# Side-chain requirements for a minibinder against the PpiC domain of PrsA

A surface built largely from loops poses an awkward chemical problem: a partner must cover scattered nonpolar side chains while satisfying the exposed backbone between them. The site considered here, on the PpiC domain of the foldase PrsA from Caldanaerobacter subterraneus subsp. tengcongensis, is such a surface. All structures and binding outcomes described below come from computational prediction, not from measurement.

The target sequence is: FEVMRARHILVADEKTAEDIYQRLMKGEDFAALAKEYSIDTATKDNGGDLGEFPHGVMVPEFEEAAFSLKLGEISKPVKTQYGYHIIKSEG

The starting design, an 83-residue minibinder, is: QEQFSITGAFPPGMTLRERLRMVKSQIRRIKRRIRKIIRMIRRVRDSDPREYRELLRSLRIYIRFLLQRIRQERRIIREIKNQ

Here is the predicted structure of the unmutated complex.
């Protein structure tokens, strides 16, 4: 019954998601990019923070990507029905 | 009223009845996981204190998501009745 914590940035198009990923790899601040670009209004102003979640509660593509991340790792863009996510594991 | 995060929201273009089916399916999935956790708690309660505490933590998190989805289900049913 694995539980993890993560944050995310959600955008509508793949090109924007790729640009954000590259900027994160160069050391830009995740919380600042979430605030500026994320279309998830529920989390954008809190660093993209999703809190804790277990298996079975997120959309499958998001869950698979999130649970594959090592602590502190940032995913490549993940396509879901909502758009493209950039996910960071927080534990 | 709080705005749903993407994890509690629905894909664009879903009808109310499609949303209701998704929520009901999610509720069933969460209930199955809760039942499994409760069975495991009964087996380890006195024999493995660390695993017992971890199972209780997981149970609380699943119950939180279950309650969220039940509230969502009730809102959708109300919206369907108001059509």
């Amino acid at each position: 019954f694995e539980v993890m914590r993560a944050r995310h940035i959600l955008v509508a198009d793949e090109k924007t998601a790729e640009d954000i990923y590259q900027r994160l790899m160069k050391g830009e601040d995740f919380a600042a990019l979430a605030k500026e670009y994320s279309i998830d209004t529920a989390t954008k102003d809190n660093g993209g923070d999703l809190g804790e979640f277990p298996h079975g509660v997120m959309v499958p593509e998001f869950e698979e990507a999130a649970f594959s991340l090592k602590l502190g790792e940032i995913s490549k863009p993940v396509k879901t029905q909502y758009g493209y996510h950039i996910i960071k594991s927080e534990g | 009223q709080e705005q749903f995060s993407i994890t509690g929201a629905f894909p664009p273009g879903m009808t109310l009845r499609e949303r209701l089916r998704m929520v009901k399916s999610q509720i069933r999935r969460i209930k199955r996981r809760i039942r499994k956790i409760i069975r495991m708690i009964r087996r380890v309660r006195d024999s493995d204190p660390r695993e017992y505490r971890e199972l209780l933590r997981s149970l609380r998190i699943y119950i939180r998501f279950l309650l969220q989805r039940i509230r969502q289900e009730r809102r959708i049913i109300r919206e369907i009745k108001n059509q």

The binder approaches with an N-terminal loop and two helices. The loop lies against target M58, Q81, Y82 and H85. The first helix meets target F1 and H55 to V57, while the second runs past target F1, V3 and the stretch from E52 to V57. Each candidate is made from the current lead, initially the starting design, and compared with it. Edits always refer to binder residues.

## The helices and the surface around target P54

The first candidate combines F4Y in the loop with R33L in the first helix, and the modelled interface is essentially unchanged in quality. The tyrosine rests on target A42, which the phenylalanine only grazes, and the leucine meets target G56 where the arginine meets H55. New hydrogen bonds to target Y82 and G56 may offset the second helix's lost contacts with target E52. Neither edit is kept.

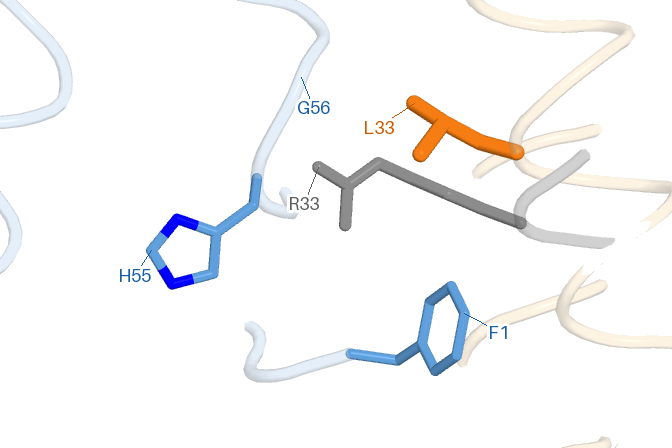
R33L is shown near target F1, H55 and G56, with the old side chain in gray, the new one in orange and the target residues in blue. Dashes in these pictures mark polar contacts in a single prediction; the text follows the consensus of the predictions, so the two can differ.

Y62N, a single edit in the second helix, is predicted to be severely damaging. The tyrosine lies against target F1 and P54 and hydrogen-bonds to the backbone of target H55; with asparagine, the binder cannot be placed reliably. The short amide probably supplies neither the ring's surface nor the hydroxyl's reach, and the tyrosine stays.

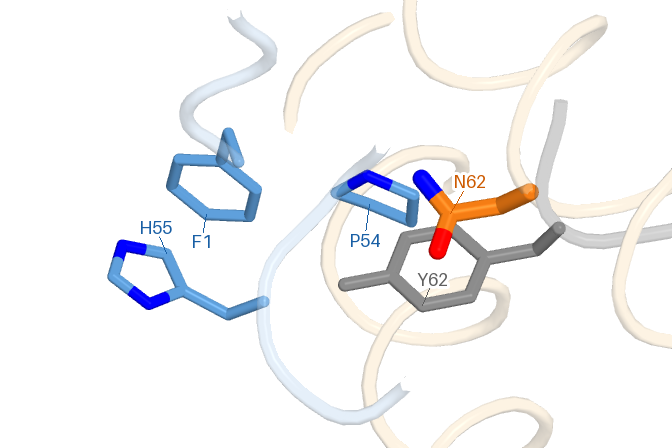
Y62N is shown with target F1, P54 and H55.

Pairing T7L in the loop with R33I is predicted to be tolerated, without benefit. Leucine contacts target M58 just as threonine does, while isoleucine at position 33 trades target H55 for F1. Elsewhere, binder I6 gains a hydrogen bond as binder S58 and R64 lose theirs. The starting design remains the current lead.

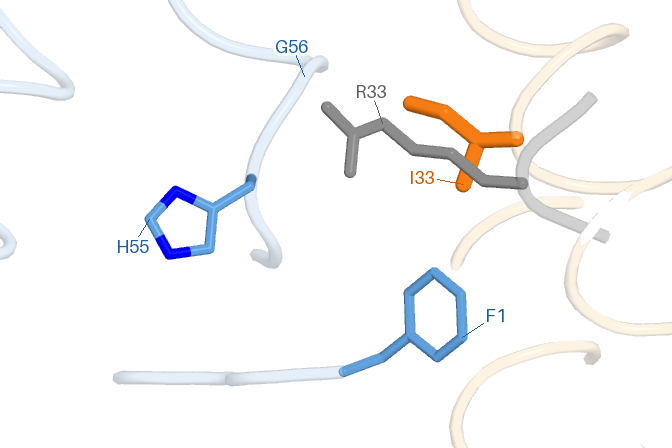
R33I is shown with target F1, H55 and G56.

With S5M in the loop and S58V and F65Q in the second helix, the modelled interface deteriorates. Binder F65 covers target F53, P54 and V57, whereas glutamine retains only V57 and adds a hydrogen bond to the backbone of target E52. Valine replaces the serine's hydrogen bond to target F1 with packing, and the methionine backbone bonds to target Y82. Lost aromatic cover is a plausible cause, although the edits cannot be separated, and all are dropped.

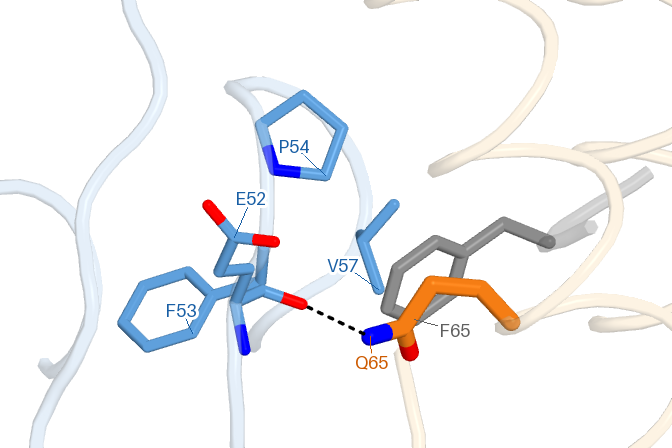
F65Q is shown with target E52, F53, P54 and V57.

The next candidate carries R33L and I37V, both in the first helix, and is predicted to be advantageous. Leucine again shifts the contact from target H55 to G56, and the smaller valine still reaches target F1. Binder L55 now also meets F1, and the backbone of binder I6 bonds to target Y82. Unlike in the first candidate, the contacts with target E52 survive, which may explain the difference. Neither edit is tested alone, and both pass into the current lead.

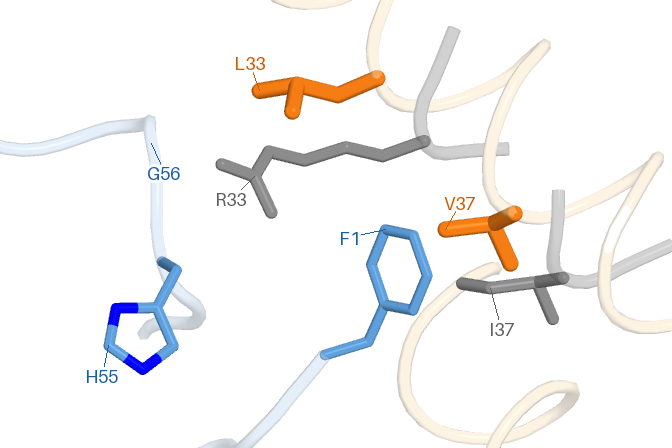
R33L and I37V are shown with target F1, H55 and G56.

## The binder loop and target Y82

When A9M is introduced into the loop, the modelled interface improves. Alanine already touches target Y82 and hydrogen-bonds to it through the binder backbone. Methionine preserves both interactions and extends to target L10 and D40. The gain belongs to this edit alone, probably because a long, flexible side chain covers surface beyond a methyl group's reach. It is carried forward.

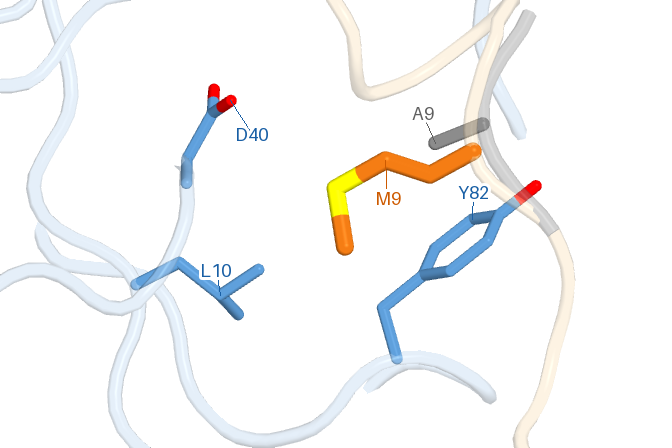
A9M is shown with target L10, D40 and Y82.

S5M, now on its own, is predicted to be damaging. Serine only brushes target D40 and A42, whereas methionine settles among target L50, M58, V59, F62, Y82 and H85 and bonds to Y82 through its backbone. However, binder I6 loses its packing against target M58, F62 and Y82. The methionine appears to displace its neighbour from a hydrophobic site that is already filled, so the edit is set aside.

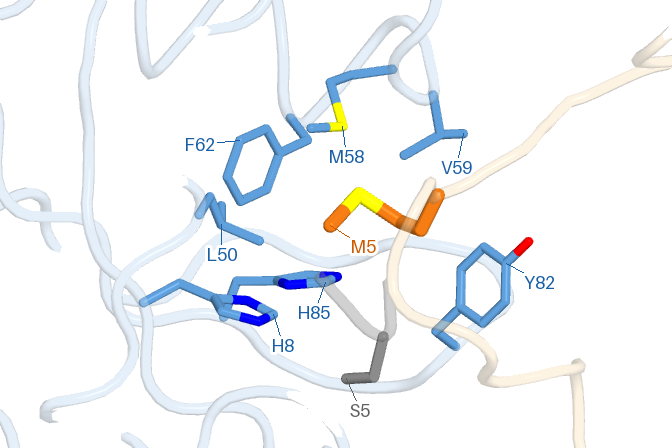
S5M is shown with target L50, M58, V59, F62, Y82 and H85, the old binder being superimposed on the new pose.

Combining F4Q with L33I makes the modelled interface deteriorate slightly. Position 4 leaves target M58 for A42, while isoleucine keeps target G56 and adds F1. Binder I6 no longer rests on target Y82, and binder R57 loses its salt bridge to target E52. These indirect losses may outweigh the new contacts, and the current lead stands.

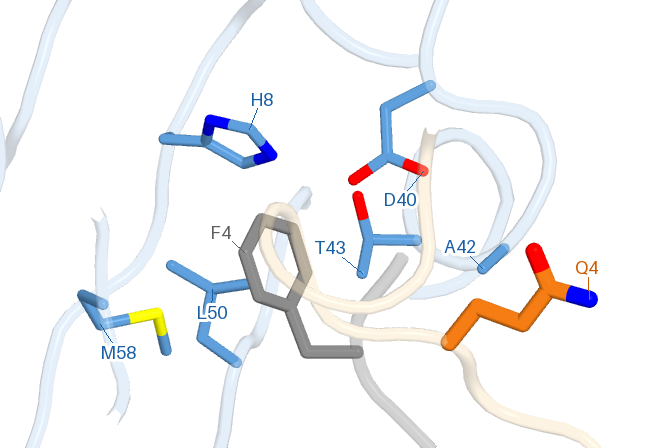
F4Q is shown with target H8, D40, A42, T43, L50 and M58.

A candidate bearing S5E and P12L in the loop, together with L33N, is predicted to be damaging. Glutamate lies against target A42, leucine gives up the proline's marginal contact with target Q81, and asparagine only skims target G56, which binder L33 covers. Binder I6 also withdraws from target F62, Y82 and H85. Poorer nonpolar packing is a likely cause, but no single edit can be blamed, and none is retained.

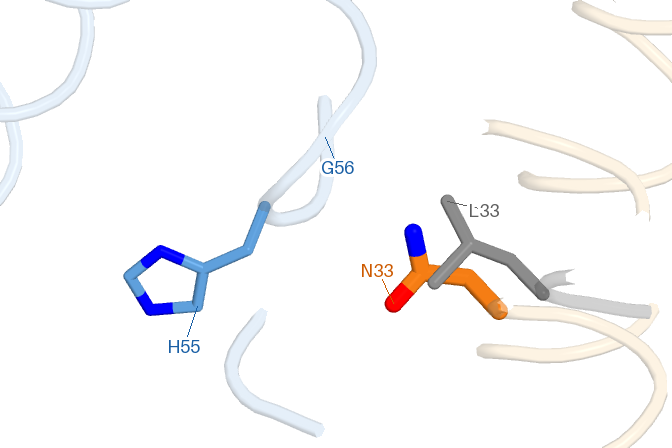
L33N is shown with target H55 and G56.

## The start of the loop and the helical face

Under F4N, T7G and F65T, the modelled interface deteriorates sharply. Asparagine moves from target M58 to A42, and glycine keeps only a faint contact with M58. Threonine at position 65 touches target V57 but leaves F53 and P54, as glutamine does. Since all three edits remove nonpolar surface, and glycine may also loosen the loop, the cost may be shared. The candidate is discarded.

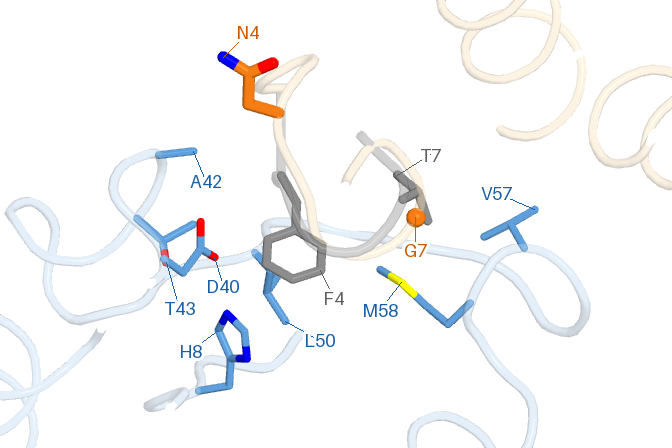
F4N and T7G are shown with target D40, A42, T43, L50, V57 and M58.

F4L, S5M and L33I together are predicted to be tolerated, with no net change. Leucine keeps target M58 and adds G56 and V57, while isoleucine moves from target G56 to F1. This time the methionine stays at the edge of the hydrophobic site and binder I6 keeps its contacts, which fits the idea that S5M is costly when it displaces I6. The current lead is unchanged.

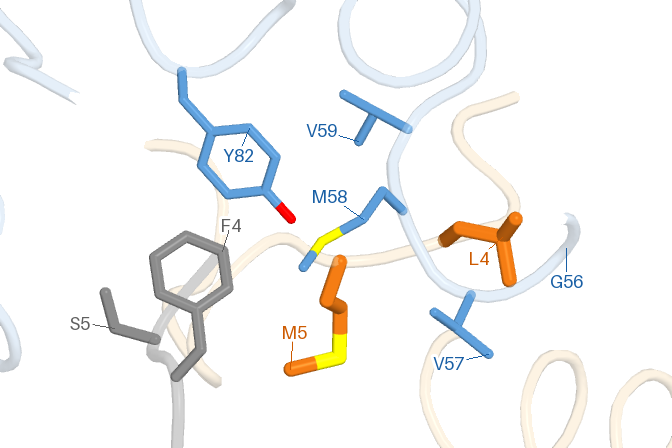
F4L and S5M are shown with target G56, V57, M58, V59 and Y82, the old binder being superimposed on the new pose.

With F4W in the loop and I61H in the second helix, the modelled interface deteriorates. Tryptophan exchanges packing on target M58 for backbone hydrogen bonds to target T41 and A42, and binder I6 loses its packing on target Y82. Histidine retains the isoleucine's contacts with target V3, E52 and P54 and adds a hydrogen bond to E52. Either the shifted loop or a polar ring beside nonpolar residues could be responsible; the contacts do not settle which. Both edits are dropped.

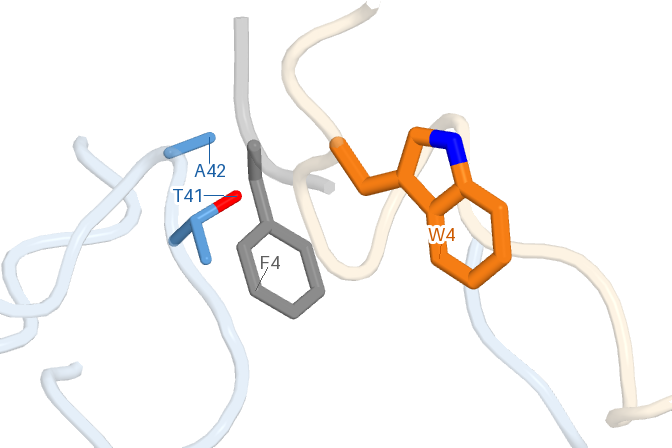
F4W is shown with target T41 and A42, the old binder being superimposed on the new pose.

The combination of F4Q, I61N and F65Y is predicted to be severely damaging. No dependable bound arrangement emerges, so there are no new contacts to interpret. In the current lead, these positions cover target V3, F53, P54, V57 and M58. Making all three more polar plausibly undermines that cover, though the effect of each edit is unknown. None is adopted.

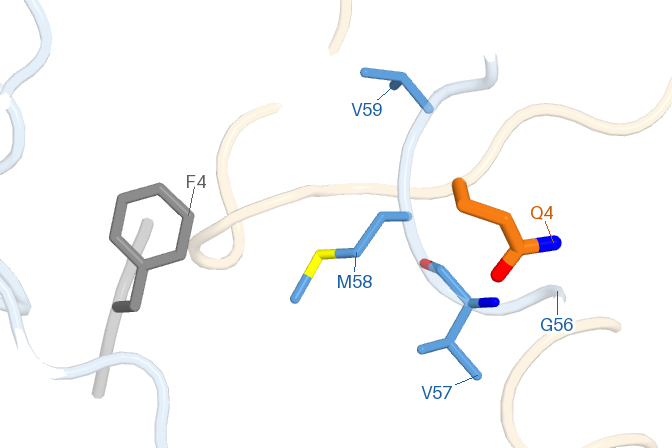
F4Q is shown with target G56, V57, M58 and V59, the old binder being superimposed on the new pose.

F4Y, joined by E54R and S58V in the second helix, is predicted to be advantageous. Tyrosine keeps target M58, extends over V59 and P60, and bonds through its backbone to target Y82. Arginine, replacing a glutamate with no stable contact, hydrogen-bonds to the backbone of target F1, while valine gives up the serine's bond there and rests on target V3. Arginine may therefore take over the serine's polar role. F4Y and S58V each appear earlier in candidates that bring no gain, so the credit goes to the combination, which is kept.

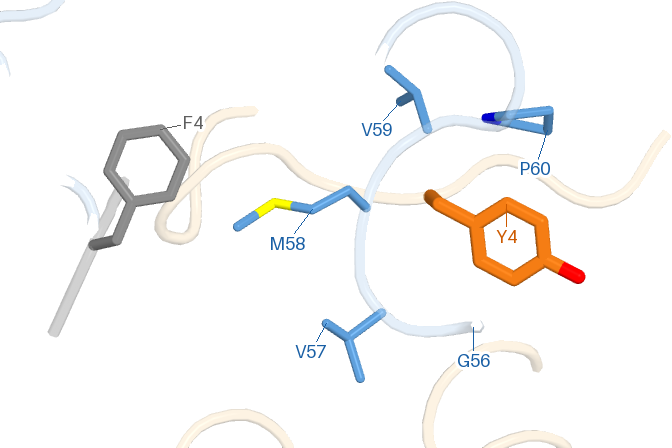
F4Y is shown with target G56, V57, M58, V59 and P60, the old binder being superimposed on the new pose.

## The interface as a whole

This last candidate is the best of the series, carrying F4Y, A9M, R33L, I37V, E54R and S58V. Its modelled interface is far better than that of the starting design, although it is predicted with only moderate confidence.

Its sequence is: QEQYSITGMFPPGMTLRERLRMVKSQIRRIKRLIRKVIRMIRRVRDSDPREYRRLLRVLRIYIRFLLQRIRQERRIIREIKNQ

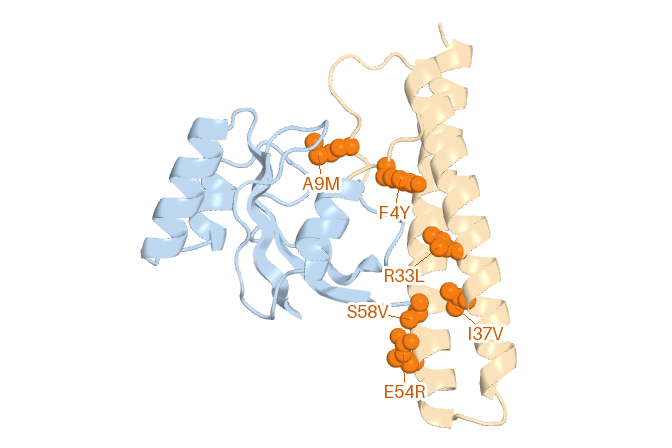
The final complex is shown with the target in pale blue, the binder in pale orange and the side chains that differ from the start as orange spheres.

In the binder loop, the predictions favor I6 seated among target M58, V59, F62, Y82 and H85, with a long nonpolar side chain, methionine, at position 9 reaching target L10. Tyrosine suits position 4, at least alongside binder R54 and V58, and a small residue at position 5 avoids competition with I6.

On the helices, they favor the binder aromatics Y62 and F65 and the aliphatic I61 around target P54, with the most direct evidence for Y62. Moderately sized nonpolar residues at binder positions 33 and 37 suit target G56 and F1. Binder arginines supply polar contacts, R54 to the backbone of target F1, and R57 and R64 to target E52.

The predictions disfavor small or polar replacements for the second helix's aromatic rings, and edits that pull binder I6 away from target Y82, even when new hydrogen bonds form in exchange.